User: The target is a UDP-N-acetylglucosamine kinase from Clostridia, possibly one domain of it: MKRYTVIAGINGVGKSSLRGVLEGQGILLGHVIDADMIAREHHNDPISAGKQAIKEINECLKRDISFTQETTLAGRRIEQTMKQAKKQGYSISLFYVGISSMEESIIRIANRVRKGGHNIPTEDVLRRYKGRFEAFKRVVSYCDEITFYDNENGFVKVAELVNGIFRYTNGYRPAWLTELKTVVGWQEGKE

The starting binder is this nanobody: EVQLVESGGGLVQPGGSLRLSCAASGFSFRYSSYIGWVRRAPGKGEELVARLNSVVDATYYADSVKGRFTISADISKNTAYLQMNSLRVEDTAVYYCAREGRRINRGPTFEIWGQGTLVTVSS

Here is the predicted structure of the unmutated complex.
């Protein structure tokens, strides 16, 4: 069964480290589209690196090859890729990673800076942070399964969404996961 | 609870038509769901007759039913349908509605089944 695997989360949560954990568990990721490696090969030119990533995605889709993408879910391209892959019969697995202490630190720093007006990159980070779950809402329906990890103290599976049914898989309930559940409007699975 | 409930089976003459329904509860077709109709004739194994995905147009039909059967879904009613036309005696079977799981590191397996509805095609 050909598969599109998506590893998602804000920058710095450990997406590439989770990819390694999944590989060590024997999960077949197919062709890995590694945005950091592509950027280095293209001299950190974001336009050239972006074109190469799109080319690799399109080649995988054209050849019916399983592939994996790491992403923040920002923008509309991820939804278009998911839609096209699903139309071609791909199964879609999403792995979402969060770290509660990192997310809290971003909010705290941004709140201090708004009073001083210091830094445009901080305003960008806060805007992307606040919108991160709206992007998730745009893609959730195409995913055949979603697995949620917290990486505060190593990767812990905290929930899954399978066939539209949300289920906690751990007694640890990180705040980012509670927020995500609220934003999407899930109810815990019906018995 | 997660349930699938079939209806619409019965006795029909060769050449006739029948429409099976599969009402789902405990999950929503708004999220990617693979819903299939599987039939079992007396003394025979299972045959996947048709399958759809609830969010995109991705349908499968067995060669034995292509052109005669149509699978569809009504998202607002959370119900899948199998329209069976030009029925033949060999279509006689118990028809089950089932949901196919698409989990990583597993082959596709039907994980949730209805109770089945009998279709008899006979003169």
């Amino acid at each position: 069964m050909k598969r599109y695997t998506v590893i998602a989360g804000i920058n710095g949560v450990g997406k590439s480290s989770l990819r390694g954990v999944l590989e060590g568990q024997g999960i077949l990721l197919g062709h890995v589209i590694d945005a950091d490696m592509i950027a280095r090969e293209h001299h950190n030119d974001p336009i050239s690196a972006g074109k190469q990533a799109i080319k690799e995605i399109n080649e995988c889709l054209k050849r019916d090859i399983s592939f994996t993408q790491e992403t923040t879910l920002a923008g509309r391209r991820i939804e278009q890729t998911m839609k096209q892959a699903k139309k071609q019969g791909y199964s879609i697995s999403l792995f979402y990673v969060g770290i509660s202490s990192m997310e809290e630190s971003i909010i705290r720093i941004a709140n201090r800076v708004r009073k001083g007006g210091h830094n445009i990159p901080t305003e960008d980070v806060l805007r992307r942070y606040k919108g991160r779950f709206e992007a998730f809402k745009r893609v959730v329906s195409y995913c055949d399964e979603i697995t949620f990890y917290d990486n505060e103290n190593g990767f812990v599976k905290v929930a899954e969404l399978v066939n539209g049914i949300f289920r906690y898989t751990n007694g640890y309930r990180p705040a980012w996961l509670t927020e995500l559940k609220t934003v999407v409007g899930w109810q815990e699975g019906k018995e | 609870e997660v349930q699938l409930v079939e209806s619409g089976g019965g006795l029909v003459q060769p050449g006739g038509s029948l429409r099976l329904s599969c009402a789902a509860s405990g999950f929503s077709f708004r999220y990617s769901s693979y819903i299939g109709w599987v039939r079992r004739a007396p003394g025979k194994g299972e045959e996947l007759v048709a399958r759809l995905n609830s969010v995109v147009d991705a349908t499968y039909y067995a060669d034995s039913v292509k052109g005669r059967f149509t699978i569809s879904a009504d998202i607002s009613k959370n119900t899948a349908y199998l329209q069976m036309n030009s029925l033949r005696v060999e279509d006689t079977a118990v028809y089950y509605c089932a949901r196919e799981g698409r989990r990583i590191n597993r082959g596709p397996t039907f994980e949730i089944w209805g109770q089945g509805t009998l279709v008899t095609v006979s003169s």

How does it sit on the target?

Advisor: Every structure and outcome here is predicted; none is measured. Numbering runs sequentially along each chain, without an antibody scheme.

In CDR1, binder Tyr31 rests on target Val140 and Gly164. Binder Ser32 hydrogen-bonds to target Lys86 and Asp144 and pairs backbones with Ser141, while binder Tyr34 also bonds to that lysine. In CDR2, Val55 and Val56 lie against the target's helical Tyr142. In CDR3, Arg99 meets target Asn163, Arg103 forms salt bridges with target Glu145 and Glu160, and Ile104 covers a patch around target Ile27 and Phe95.

User: Call the best design so far the parent. Would an R99G variant outcompete it?

Advisor: No, it is predicted to lose badly. Binder Arg99 lies against Asn163, in a target loop, and hydrogen-bonds to it. Glycine has no side chain to do either, and the variant finds no reliable binding position.

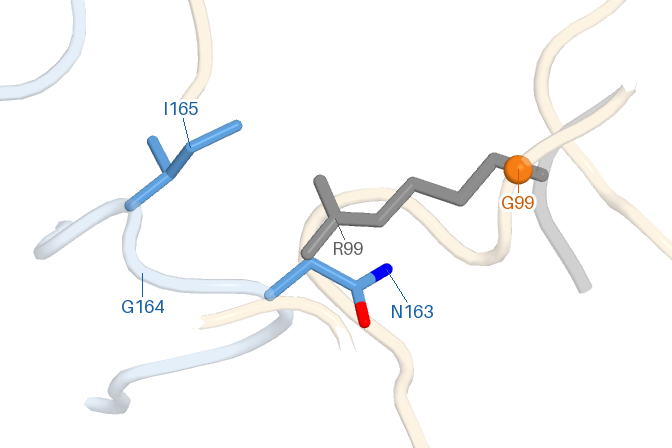
R99G is overlaid on the parent's pose, with the old side chain gray, the new residue orange, and target Asn163, Gly164 and Ile165 blue. These views use one predicted model apiece and draw its polar contacts as dashes; the text follows the consensus of the predictions, so the two can differ.

User: Would G101T make a stronger or a weaker candidate?

Advisor: Stronger, the prediction suggests, and it becomes the parent. Gly101 in CDR3 has no steady contact, whereas threonine nestles against target Asn163 and hydrogen-bonds to it. A small hydroxyl-bearing side chain plausibly suits that polar amide. Binder Arg103 also gains packing against target Glu145, and binder Ile104 against target Thr5.

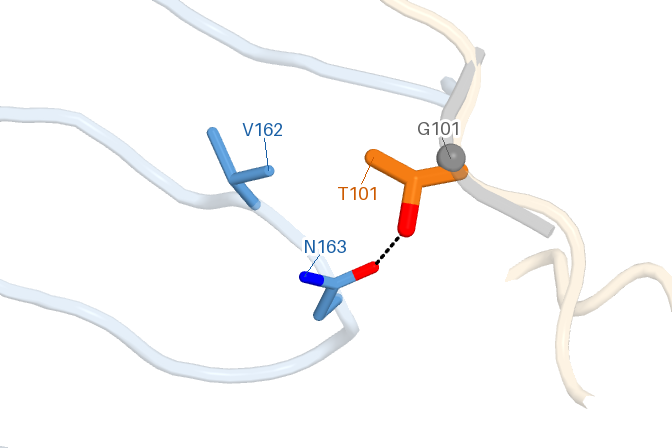
G101T is shown beside target Val162 and Asn163.

User: How does T101L affect affinity?

Advisor: Predicted affinity decreases, so Thr101 stays. Leucine loses the hydrogen bond and only grazes target Asn163, and binder Ile104 leaves target Thr5. The position seems to reward a polar partner over added bulk.

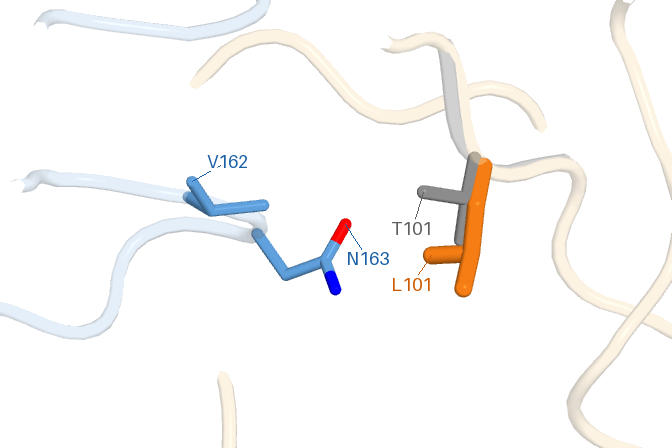
T101L is shown beside target Val162 and Asn163.

User: Is R30N an upgrade?

Advisor: No, a large predicted downgrade. Arg30 in CDR1 only brushes target Ser141, yet with asparagine the binder cannot be placed with confidence. That faint contact does not explain the loss.

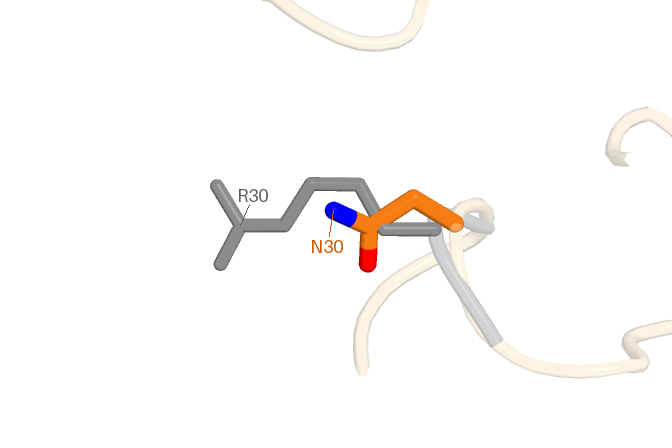
R30N is shown with no target residue close enough to draw.

User: Would S32A outcompete the parent?

Advisor: No, it is expected to fall far behind. Alanine keeps the backbone bond to target Ser141 but loses the hydrogen bonds to Lys86 and Asp144 and the packing against Tyr142. Contacts also shift elsewhere, with binder Val56 reaching target Lys83, but the likeliest cause is removal of a hydroxyl that serves two charged partners.

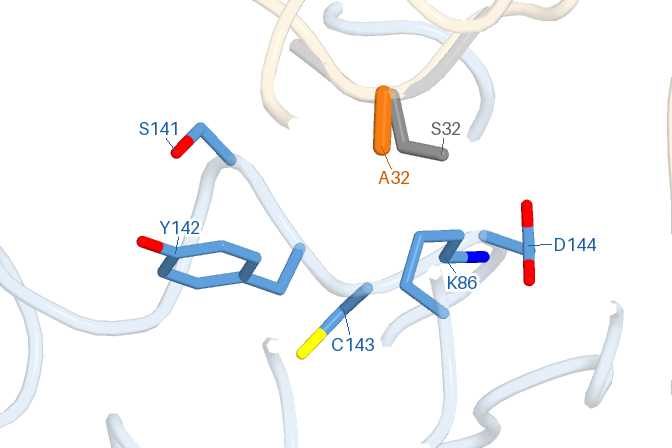
S32A is shown among target Lys86, Ser141, Tyr142 and Asp144.

User: With Thr101 present, is an R99G variant stronger or weaker?

Advisor: Much weaker, by prediction. In this parent, binder Arg99 leans on target Asn163 and bonds to its backbone. Glycine again leaves no dependable pose, so Thr101 apparently cannot stand in for the arginine.

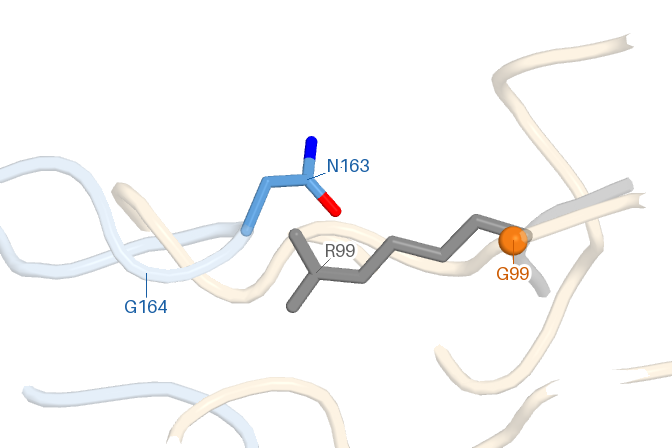
R99G is overlaid on the parent's pose near target Asn163 and Gly164.

User: What does R99F do to affinity?

Advisor: Computed affinity drops sharply, and no convincing complex emerges. Phenylalanine offers bulk but cannot reproduce arginine's hydrogen bond to the target's Asn163 backbone, which suggests that filling space is insufficient.

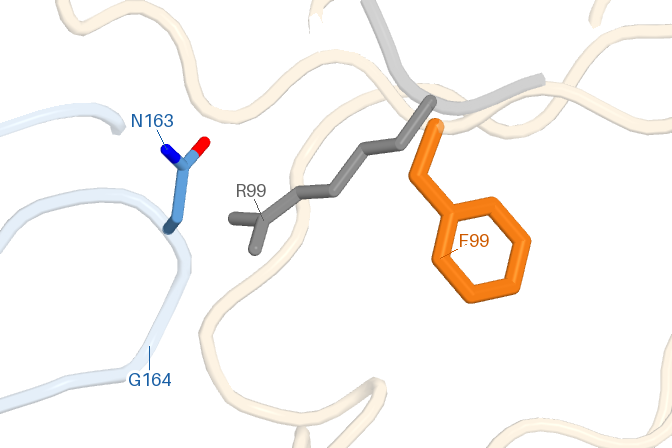
R99F is overlaid on the parent's pose near target Asn163 and Gly164.

User: Is Y31N together with G107T an upgrade?

Advisor: No, a steep downgrade in the prediction. Binder Tyr31 lies against target Val140 and Trp186 and hydrogen-bonds to the latter, while Gly107 in CDR3 just skims target Arg3. The variant has no trustworthy pose. Losing the ring from a hydrophobic patch is a plausible cause, but this step does not separate the substitutions.

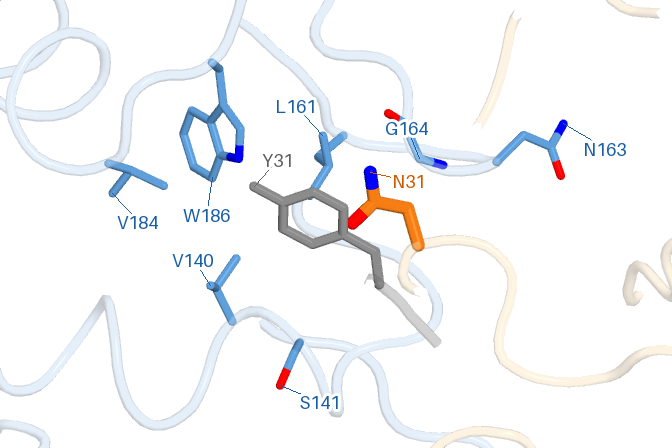
Y31N is overlaid on the parent's pose near target Val140, Gly164 and Trp186.

User: Would Y31R with Y34F beat the parent?

Advisor: No, it is predicted to lose heavily, with no settled placement. Arginine puts a charge where binder Tyr31 meets target Val140 and Trp186, and phenylalanine lacks the hydroxyl that lets binder Tyr34 bond to target Lys86. Either or both could be responsible.

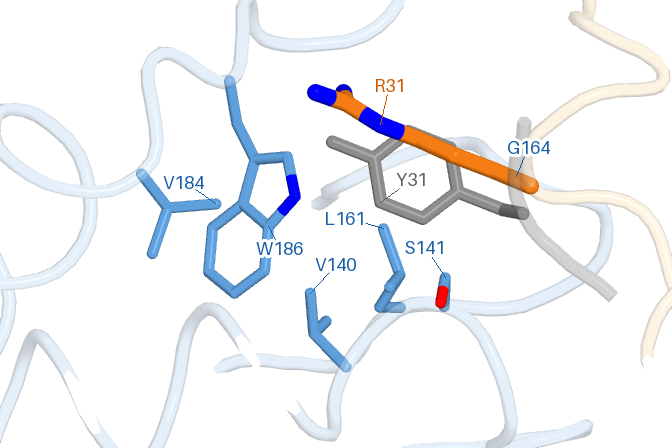
Y31R is overlaid on the parent's pose near target Val140, Val184 and Trp186.

User: Is R99Y a stronger or a weaker candidate?

Advisor: Far weaker, as modelled. Tyrosine can donate a hydrogen bond, yet no credible pose replaces the one in which binder Arg99 holds target Asn163. Since glycine and phenylalanine also fail, arginine's reach, flexibility or charge may matter.

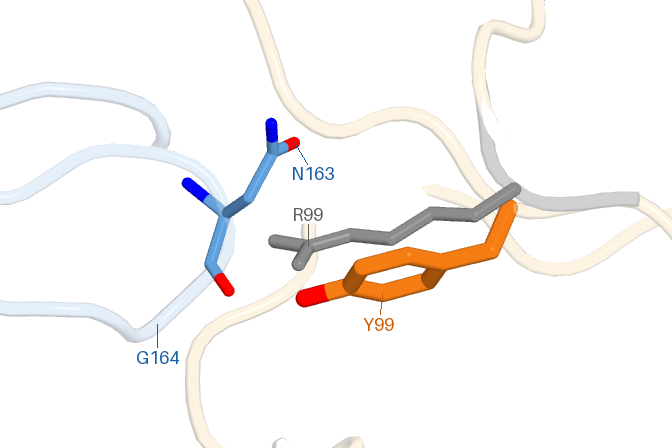
R99Y is overlaid on the parent's pose near target Asn163 and Gly164.

User: Evaluate the effect of N53E plus G107P on affinity.

Advisor: Predicted affinity increases, and both join Thr101 in the parent. Glu53 in CDR2 rests against target Lys86, as asparagine does, and its negative charge may suit that lysine, although no salt bridge appears. Pro107 gives up glycine's faint contact with target Arg3 but might stiffen CDR3. Neither earns sole credit, and the gain comes despite lost contacts, including binder Ile104's backbone bond to target Arg3.

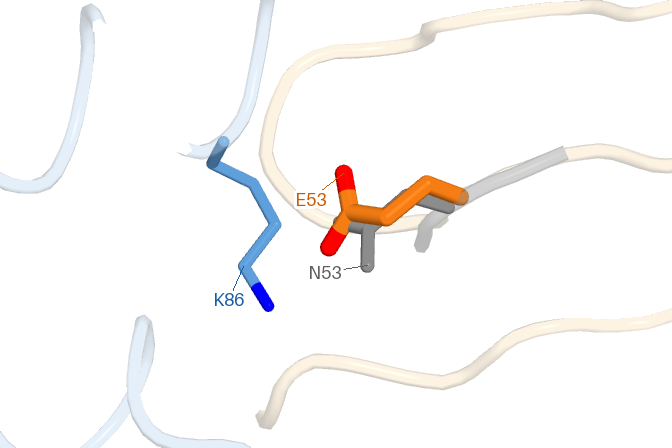
N53E is shown beside target Lys86.

User: Is R103W an upgrade?

Advisor: No, a major computed downgrade. Tryptophan keeps the backbone bond to target Arg3 and the contact with Val162, but forfeits the salt bridges to Glu145 and Glu160 on the target's strands. Those seem to outweigh any relief from removing a positive charge near target Lys157. Binder Thr101 also loses its bond to target Asn163.

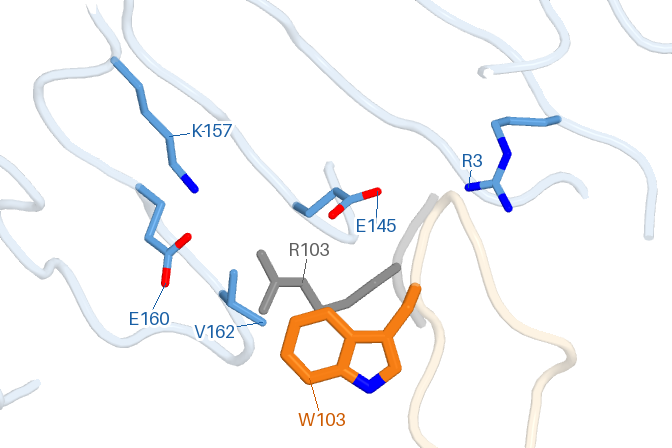
R103W is shown among target Arg3, Glu145, Lys157, Glu160 and Val162.

User: Would V56Q outcompete the parent?

Advisor: No, it is expected to lose. Binder Val56 sits against the target's helical Lys86, Lys87 and Tyr142. Glutamine keeps the lysines and adds Lys83 but leaves Tyr142, so nonpolar contact with that aromatic residue may be worth more.

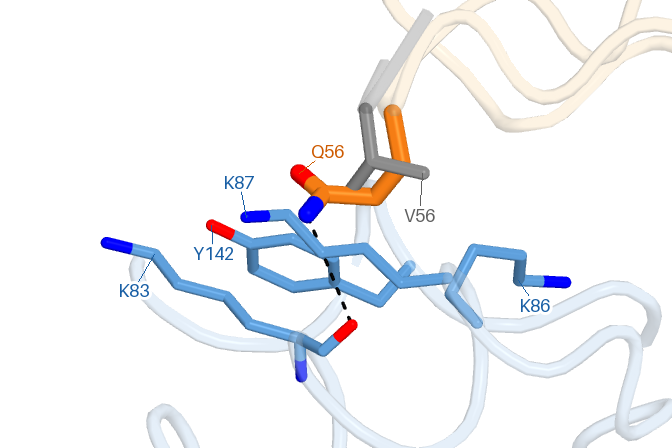
V56Q is shown among target Lys83, Lys86, Lys87 and Tyr142.

User: Does E111D give a stronger or a weaker candidate?

Advisor: Stronger, by prediction, so it is carried forward. Both acids at this CDR3 position hardly reach target Asn163. Meanwhile, binder Arg99 loses its hydrogen bond to that residue, and binder Arg102 comes off target Asp144. The contacts do not explain the gain.

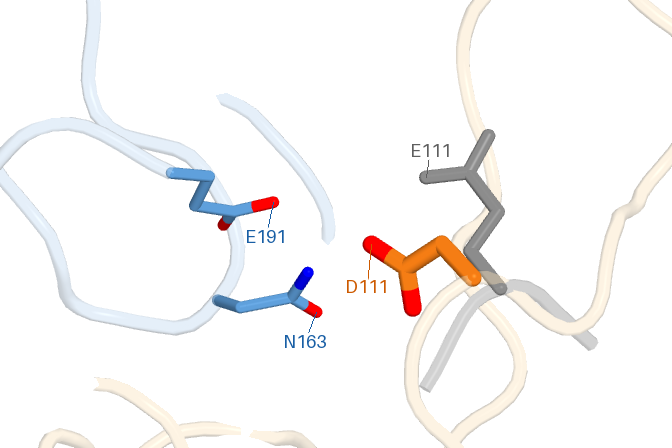
E111D is shown near target Asn163 and Glu191.

User: How do S32N and I104F together affect affinity?

Advisor: Modelled affinity falls greatly. Binder Asn32 retains target Ser141, Tyr142 and Asp144 but loses serine's bond to Lys86, which now forms a salt bridge with binder Glu53. Binder Phe104 covers much the same patch as isoleucine, trading packing against target Glu145 for Ser93. The S32A step casts suspicion on Asn32, but the effects are not isolated.

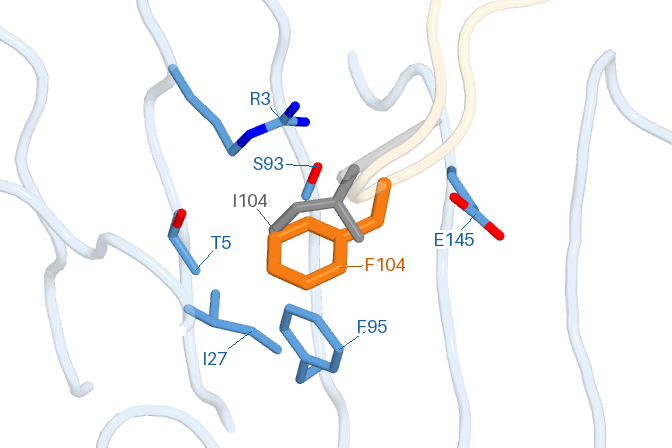
I104F is shown among target Arg3, Ile27, Ser93, Phe95 and Glu145.

User: Is R30L with E100H an upgrade?

Advisor: No, a severe predicted downgrade, with no reliable docking position. In the parent, Arg30 only grazes target Ser141 and Gly185, and Glu100 in CDR3 scarcely meets target Asn163. The result echoes R30N, but these contacts neither explain it nor single out a substitution.

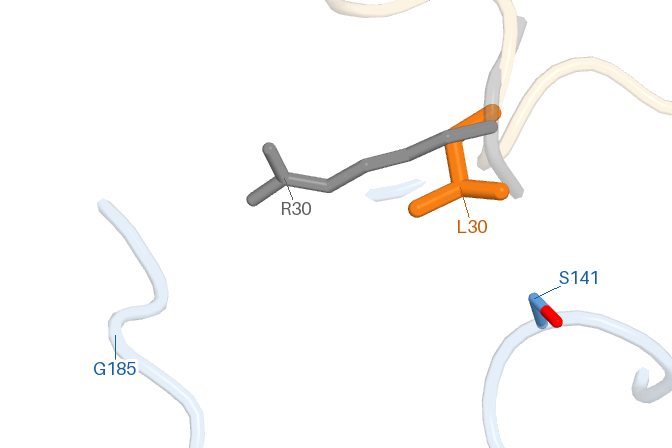
R30L is shown near target Ser141 and Gly185.

User: Would S32T with R99A win against the parent?

Advisor: No, it is predicted to trail far behind, and its placement is uncertain. Threonine keeps a hydroxyl, but its extra methyl might crowd binder Ser32's site by target Lys86 and Asp144. Alanine removes the long side chain lying against target Asn163. Their separate costs are unknown.

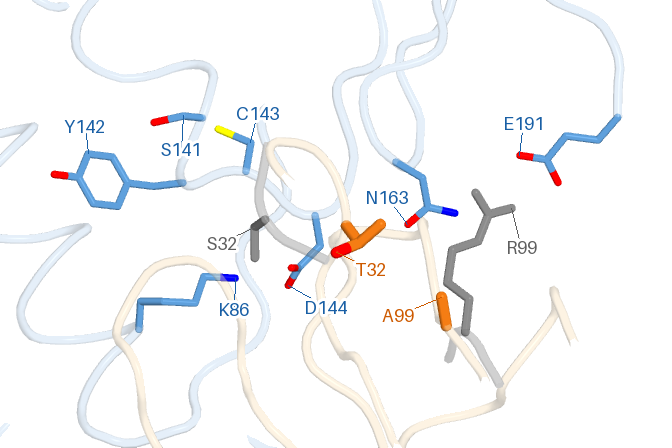
S32T and R99A are overlaid on the parent's pose near target Lys86, Ser141, Asp144 and Asn163.

User: Is V56I with I104Y stronger or weaker?

Advisor: Neither; the prediction is about equal, so the parent stays. Binder Ile56 keeps valine's contacts with target Lys86, Lys87 and Tyr142. Binder Tyr104 still covers target Ile27, Phe95 and Glu145, and swaps packing against Arg3 for a backbone bond. Both sites seem to accept larger side chains, though opposing effects could cancel.

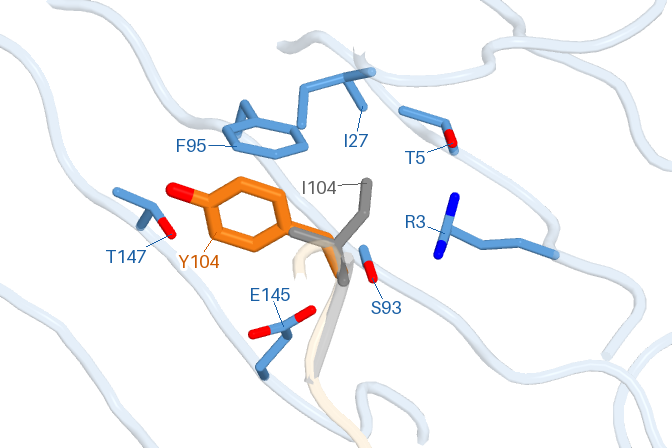
I104Y is shown among target Arg3, Ile27, Phe95 and Glu145.

User: Which design is best overall?

Advisor: The one carrying N53E, G101T, G107P and E111D. It is predicted to bind far better than the start, with a confidently modelled interface.

Its sequence is: EVQLVESGGGLVQPGGSLRLSCAASGFSFRYSSYIGWVRRAPGKGEELVARLESVVDATYYADSVKGRFTISADISKNTAYLQMNSLRVEDTAVYYCARETRRINRPPTFDIWGQGTLVTVSS

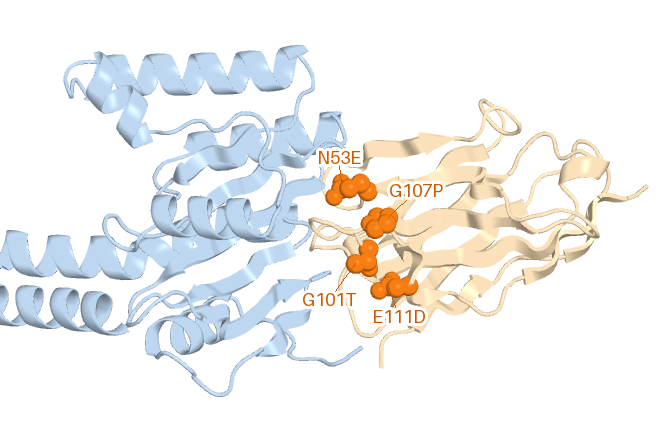
The final complex is shown with the target pale blue, the binder pale orange and the side chains that differ from the start as orange spheres.

User: What does this target want from a binder?

Advisor: The predictions favor well-matched polar groups: a small hydroxyl at binder position 32 for target Lys86 and Asp144, arginine at 103 for target Glu145 and Glu160, and Arg99 with Thr101 against the target's Asn163 loop. They also favor nonpolar surface at binder position 56, against target Tyr142, and the best design has Ile104 over target Ile27 and Phe95.

Support for binder Tyr31, Tyr34, Glu53 and Pro107 comes only from paired substitutions, while Arg30 and Asp111 are preferred for reasons the contacts leave open.

The predictions argue against glycine or aromatic rings at binder position 99, leucine at 101, tryptophan at 103, alanine at 32 and glutamine at 56. They also warn against assuming that a residue with little target contact, such as binder Arg30, is free to change.